# Substitutions in a minibinder against a monooxygenase

The starting design is an 86-residue minibinder that rests two helices against its target, an antibiotic biosynthesis monooxygenase from Sphingomonadales. Every structure and binding outcome here is computed rather than measured.

Target sequence: MTLTRSYSLLAAPGKEAQLEEALGALAGALGKADGCKGTQILRNLDQPGHYRFMENWAGEASRTAAGRGVDKAIMDRLMSALAEPPGTENYDVMD

Starting binder: MSDEELLRMLMKLFEDLKDNPLEVKRENGLSDDELKEYFKKKMAERLEEFKKELSEEEAEKAEKLKRHVEWWVEFQIEDILAEDEQ

Predicted complex (target, then binder):
Amino acid sequence: MTLTRSYSLLAAPGKEAQLEEALGALAGALGKADGCKGTQILRNLDQPGHYRFMENWAGEASRTAAGRGVDKAIMDRLMSALAEPPGTENYDVMD
Amino acid sequence: MSDEELLRMLMKLFEDLKDNPLEVKRENGLSDDELKEYFKKKMAERLEEFKKELSEEEAEKAEKLKRHVEWWVEFQIEDILAEDEQ
């Protein structure tokens, strides 16, 4: 089952560049993983400081395996740039 | 201490727990949600102990980061549960 996972992210004031850099590093790490069908980094044009990170996976097993290989430093830098915890949604791809 | 360094130390409190999440779930008959709450509660207790070792300023920052840590705990538990299924 193809999986799309979405994270909604709010940068802490002054940490937008840090968040963008960390998301770029994350996209690079995940994009090379087996079963990754792509990622997108989205900047919300209506709400400054808000972002969305989209991950497309062949399946849940691919997502969890890829996540284990991500350098902890990337996640530390990403999480420390956030004003609040990420929001998470999971989607089954219908087409 | 930077926010990044403090956050890393807080996440390590969870990583150093000896409890195996799948064993805890099985032995106590917990749902997925109950398991997440079990570990969030355990982390809150360890956070309070750890704050006693921090300066007042650092303890205030740690409290502000509590929600980040709780999300990360849930995220780790979700991944463990997902891998157990396949």

The binder's helix 1 lies along the target's helical stretch from Lys72 to Ser80. On helix 4, Trp71 nestles among the target's Tyr7, Met79, Pro85 and Pro86, while acidic side chains pair with the target's Arg5, Arg63 and Arg68. Each trial modifies the best design so far, called the parent.

## W71S/E83Y

Is the binder weaker or stronger with W71S/E83Y? Far weaker, by prediction. Serine removes the large ring at binder position 71, and tyrosine removes the charge that paired with the target's Arg68. The variant finds no reliable placement, so its contacts cannot be read.

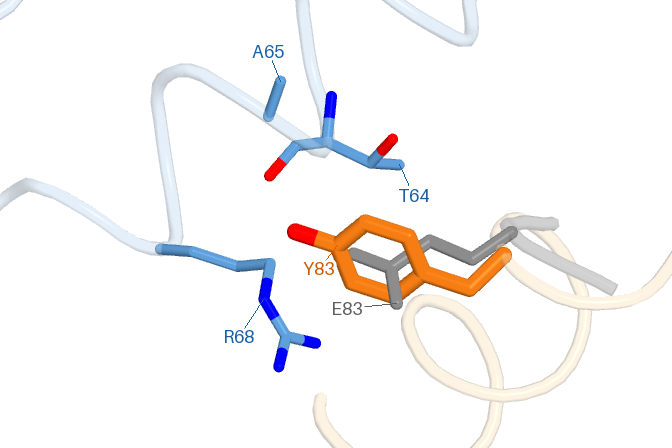
E83Y overlaid on the parent's pose near the target's Thr64, Ala65 and Arg68, with the old side chain gray, the new one orange and target residues blue. Only one of the repeated predictions is pictured each time, with dashes for its possible hydrogen bonds; a bond that most other predictions lack is treated as absent in the text.

## W71Y/E83H

Does W71Y/E83H compromise binding? Yes, severely, in the model, and the pose is again uncertain. Tyrosine is aromatic but smaller than tryptophan, and may neither fill the same space nor reach the backbone of the target's Pro86. With the binder's Glu83 also replaced, the cause remains open.

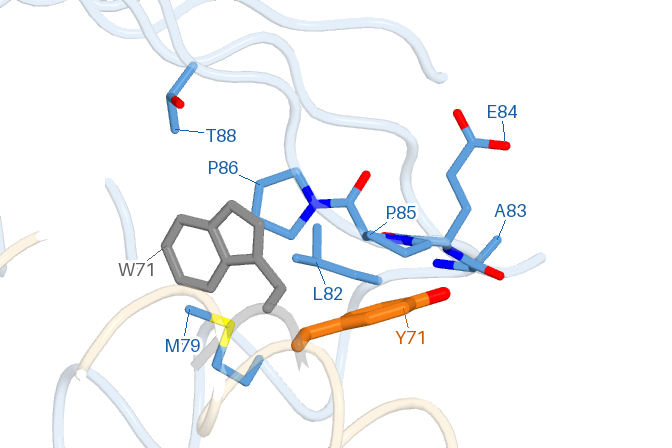
W71Y beside the target's Met79, Pro85, Pro86 and Thr88.

## R8T

Does R8T tighten or loosen the modelled complex? It loosens it greatly. The binder's Arg8, on helix 1, forms a salt bridge with the target's Asp76, and threonine offers a hydrogen bond instead. Losing this parent's only charge partner for Asp76 probably outweighs any relief from repulsion by the target's Lys72.

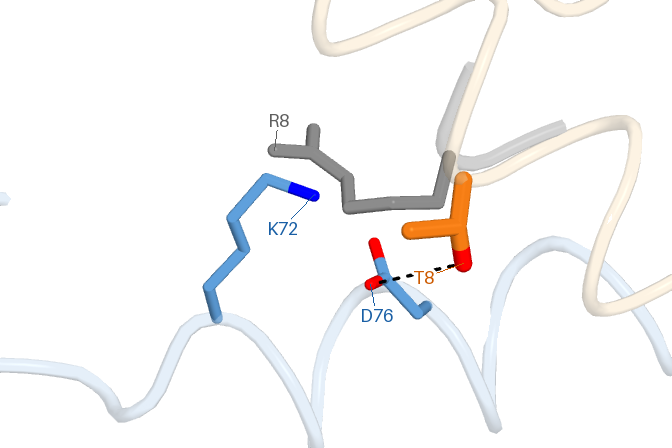
R8T with the target's Lys72 and Asp76.

## M11R/H68I

Is M11R/H68I an improvement or a regression? A predicted improvement, and it becomes the parent. On helix 1, Met11 lay against the target's Met79; arginine instead takes over the Asp76 salt bridge from the binder's Arg8, despite sitting near the target's positive Lys72.

On helix 4, isoleucine gives up histidine's hydrogen bond to the target's Leu82 backbone but fits against Met79, Leu82, Glu84 and Pro85. That largely nonpolar patch plausibly suits it, though either substitution could account for the gain.

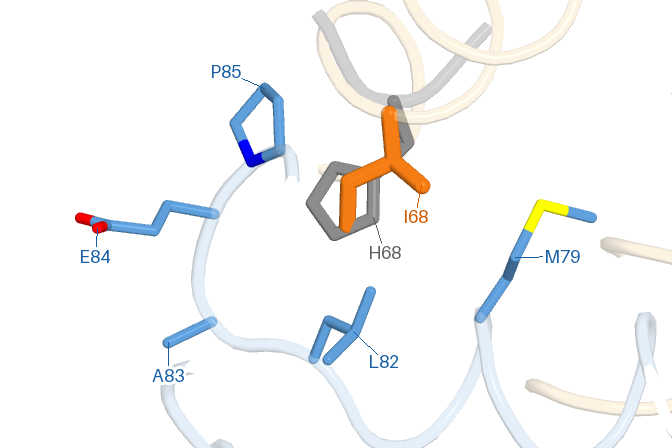
H68I among the target's Met79, Leu82, Glu84 and Pro85.

## W72Y

Does W72Y help or harm? It helps predicted binding and is carried forward. Tyrosine keeps this helix 4 position against the target's Met79 and adds a hydrogen bond to the target's Lys72. A ring with a polar tip seems well matched to this border between greasy and charged surface. Next door, the binder's Trp71 gains a hydrogen bond to the target's Thr88.

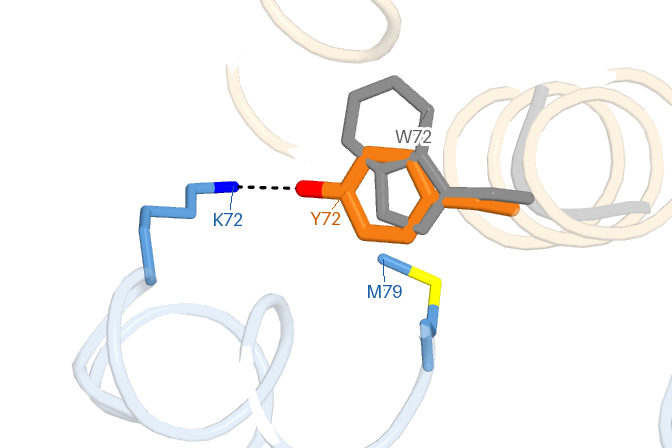
W72Y with the target's Lys72 and Met79.

## L7V/F75M

Is L7V/F75M a gain, a loss or neutral? A computed gain, making it the new parent. Valine on helix 1 keeps leucine's contacts with the target's Asp76, Met79 and Ser80. On helix 4, phenylalanine only grazed the target, whereas flexible methionine settles against its Thr88.

The binder's Trp71 and Tyr72 also reach the target's Met75. Smaller side chains may let the helices seat better, but neither substitution is tested alone.

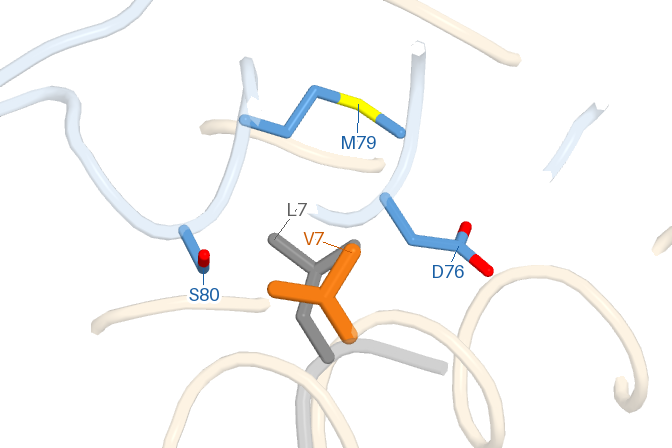
L7V against the target's Asp76, Met79 and Ser80.

## R8T/E15D

Weaker or stronger with R8T/E15D? Neither: predicted binding is about the same, and the parent stays. Thr8 again hydrogen-bonds to the target's Asp76, while the shorter Asp15 loses glutamate's salt bridge to the target's Lys72. R8T was costly before, so the likely difference is that the binder's Arg11 now supplies the charge for Asp76.

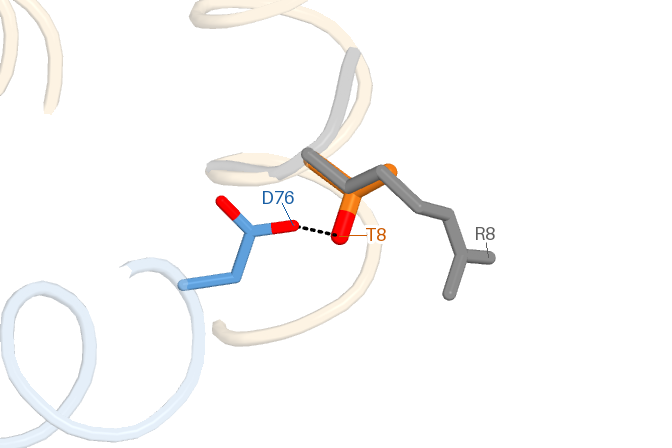
R8T beside the target's Asp76.

## R11D/Q86L

Does R11D/Q86L compromise binding? Yes, the model finds it weaker. Reversing the charge at binder position 11 wins a salt bridge to the target's Lys72 but sets an acid against Asp76, arginine's former partner. That clash is the likelier cause, since leucine at the binder's tail keeps glutamine's contact with the target's Ala61.

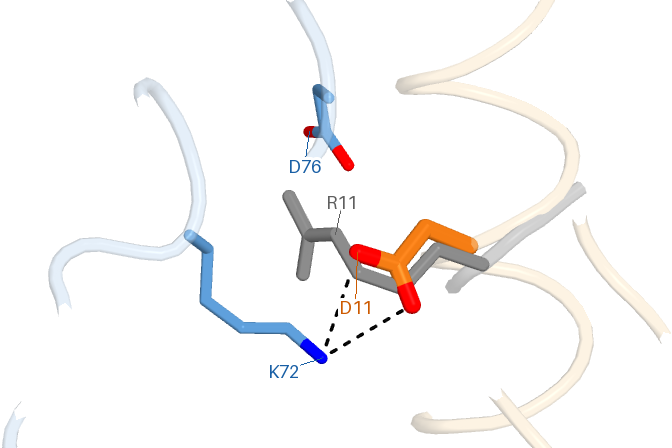
R11D between the target's Lys72 and Asp76.

## E4L/E15Q

Does E4L/E15Q tighten or loosen the modelled complex? Neither, so it is not kept. Both helix 1 positions give up salt bridges, to the target's Arg77 and Lys72 respectively. Leu4 lies along the target's Asp76, Arg77 and Ser80, and Gln15 still touches Lys72. Either those bridges contribute little or the new packing compensates.

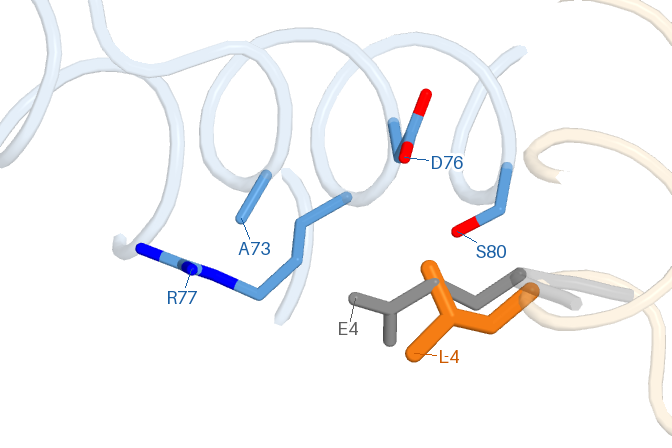
E4L near the target's Ala73, Asp76, Arg77 and Ser80.

## R11K/R67I

Does R11K/R67I improve on the parent or fall behind? It falls behind in the prediction. Lysine preserves the salt bridge to the target's Asp76, and Ile67 on helix 4 meets the target's Pro85, which arginine hardly reached. However, the binder's Tyr72 loses its hold on the target's Lys72 and Met75. That may be the cost, though it cannot be assigned to either substitution.

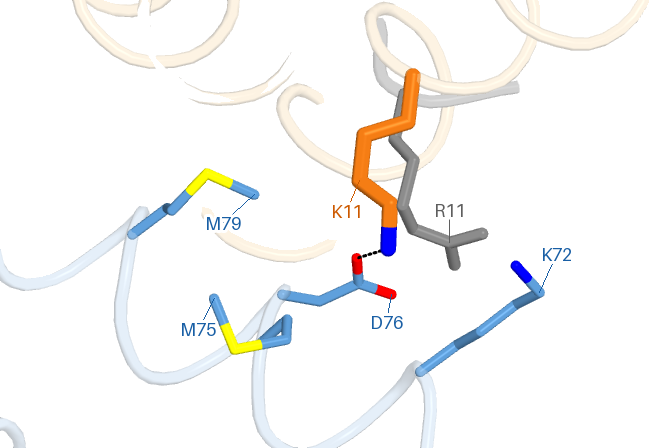
R11K with the target's Lys72, Met75, Asp76 and Met79.

## M75Q

Does M75Q help or harm? Neither, really, by the computed result, and methionine stays. Glutamine exchanges contact with the target's Thr88 for a hydrogen bond to its Arg5. This spot facing the target's strands appears to accept a flexible side chain, polar or not.

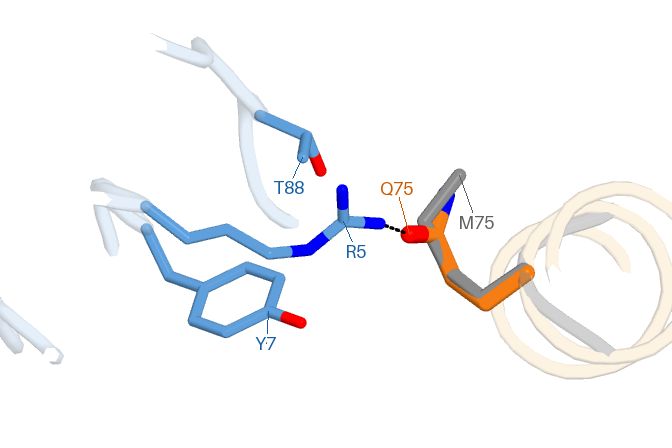
M75Q near the target's Arg5, Tyr7 and Thr88.

## E78A/Q86L

Gain, loss or neutral for E78A/Q86L? Neutral in the model, leaving the parent in place. The binder's Glu78 on helix 4 only brushes the target's Arg5 in this parent, and Gln86 touches Ala61. Neither replacement makes a lasting contact, suggesting that both positions are peripheral.

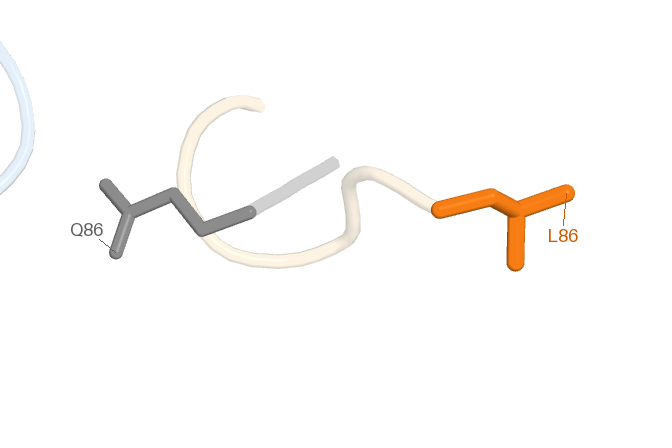
Q86L with the old binder overlaid on the new pose and no target residue close enough to draw.

## E83R

Is the binder weaker or stronger with E83R? Neither, as predicted, and glutamate is retained. Arginine loses the hydrogen bond to the target's Thr64 and the salt bridge to Arg68, yet rests against both despite the like charge. Since this position tolerates even a reversal, losing Trp71 looks the likelier cause of the first two trials' results.

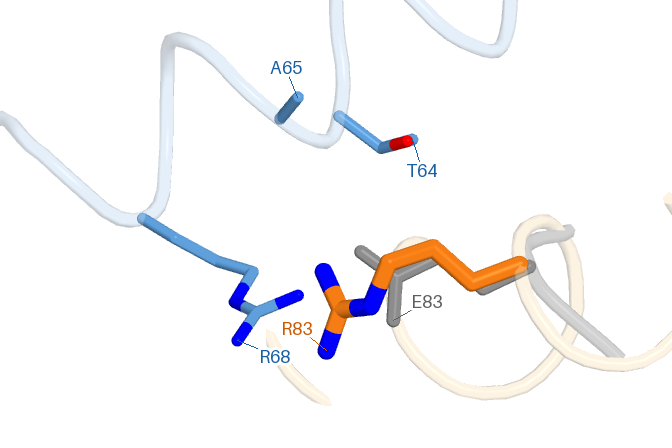
E83R beside the target's Thr64, Ala65 and Arg68.

## V7H/Q86E

Does V7H/Q86E compromise binding? Yes, badly, according to the model. His7 hydrogen-bonds to the target's Asp76 but loses valine's contact with Ser80, and Glu86 lets go of the target's Ala61. The binder's Trp71 shifts, and Tyr72 loses its hydrogen bond. A polar ring may fit poorly beside the target's Met79, although the added acid could contribute.

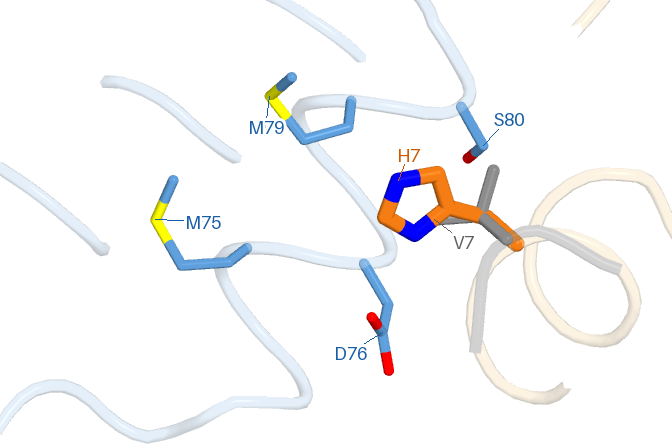
V7H with the target's Met75, Asp76, Met79 and Ser80.

## R8K/E78I

Does R8K/E78I tighten or loosen the modelled complex? It loosens it. Lys8 touches the target's Asp76 as arginine did, and Ile78 loses only a marginal contact with Arg5. The binder's Met75 leaves the target's Thr88, but that also happens harmlessly with E83R. The contacts do not explain this result.

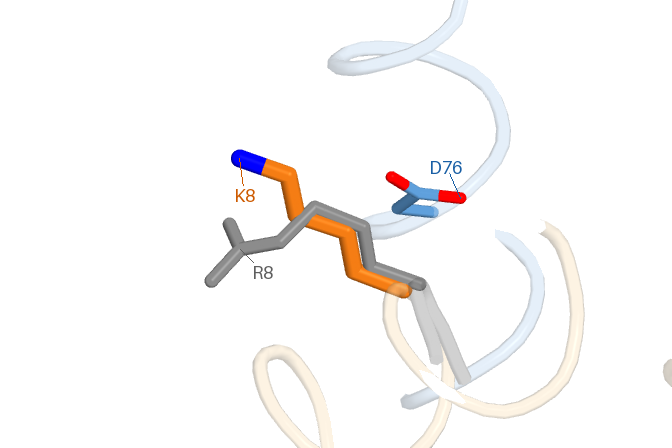
R8K beside the target's Asp76.

## D3F/R11F

Is D3F/R11F an improvement or a regression? A large predicted regression. Helix 1 loses its salt bridges to the target's Lys15 and Asp76, and neither ring finds a firm seat. The binder's Trp71 also slips off the target's Met75 and Met79. Aromatics seem poor replacements for these charges, though their separate effects are unknown.

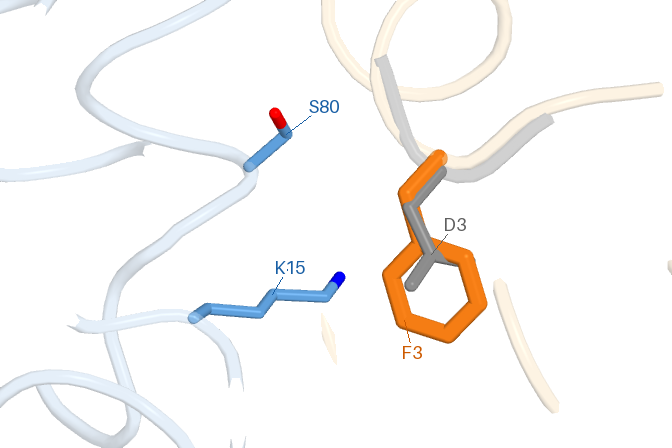
D3F near the target's Lys15 and Ser80.

## What the predictions favor

The best design carries L7V, M11R, H68I, W72Y and F75M. Its modelled interface is confident, and its predicted binding is far better than the starting design's.

Final binder: MSDEELVRMLRKLFEDLKDNPLEVKRENGLSDDELKEYFKKKMAERLEEFKKELSEEEAEKAEKLKRIVEWYVEMQIEDILAEDEQ

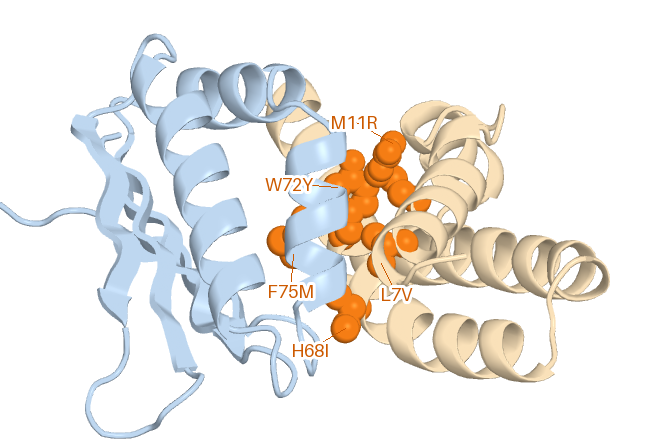
The final complex, with the target pale blue, the binder pale orange and side chains that differ from the start as orange spheres.

The predictions favor a nonpolar core around the target's Met79: a compact aliphatic residue at binder position 7, isoleucine at 68, tryptophan at 71, and tyrosine at 72, whose hydroxyl reaches the target's Lys72. They also favor a positive partner for the target's Asp76, best supplied here by Arg11. Only Tyr72 is isolated as a gain; the other preferences rest partly on paired substitutions.

The edges are more forgiving. Binder position 75 takes methionine or glutamine, and the acids at 4, 15, 78 and 83 can each be replaced in some variant without predicted cost. The changes to avoid are shrinking Trp71, putting a polar ring at position 7, swapping helix 1's charges at 3 and 11 for aromatics, and leaving the target's Asp76 unpaired or facing another acid.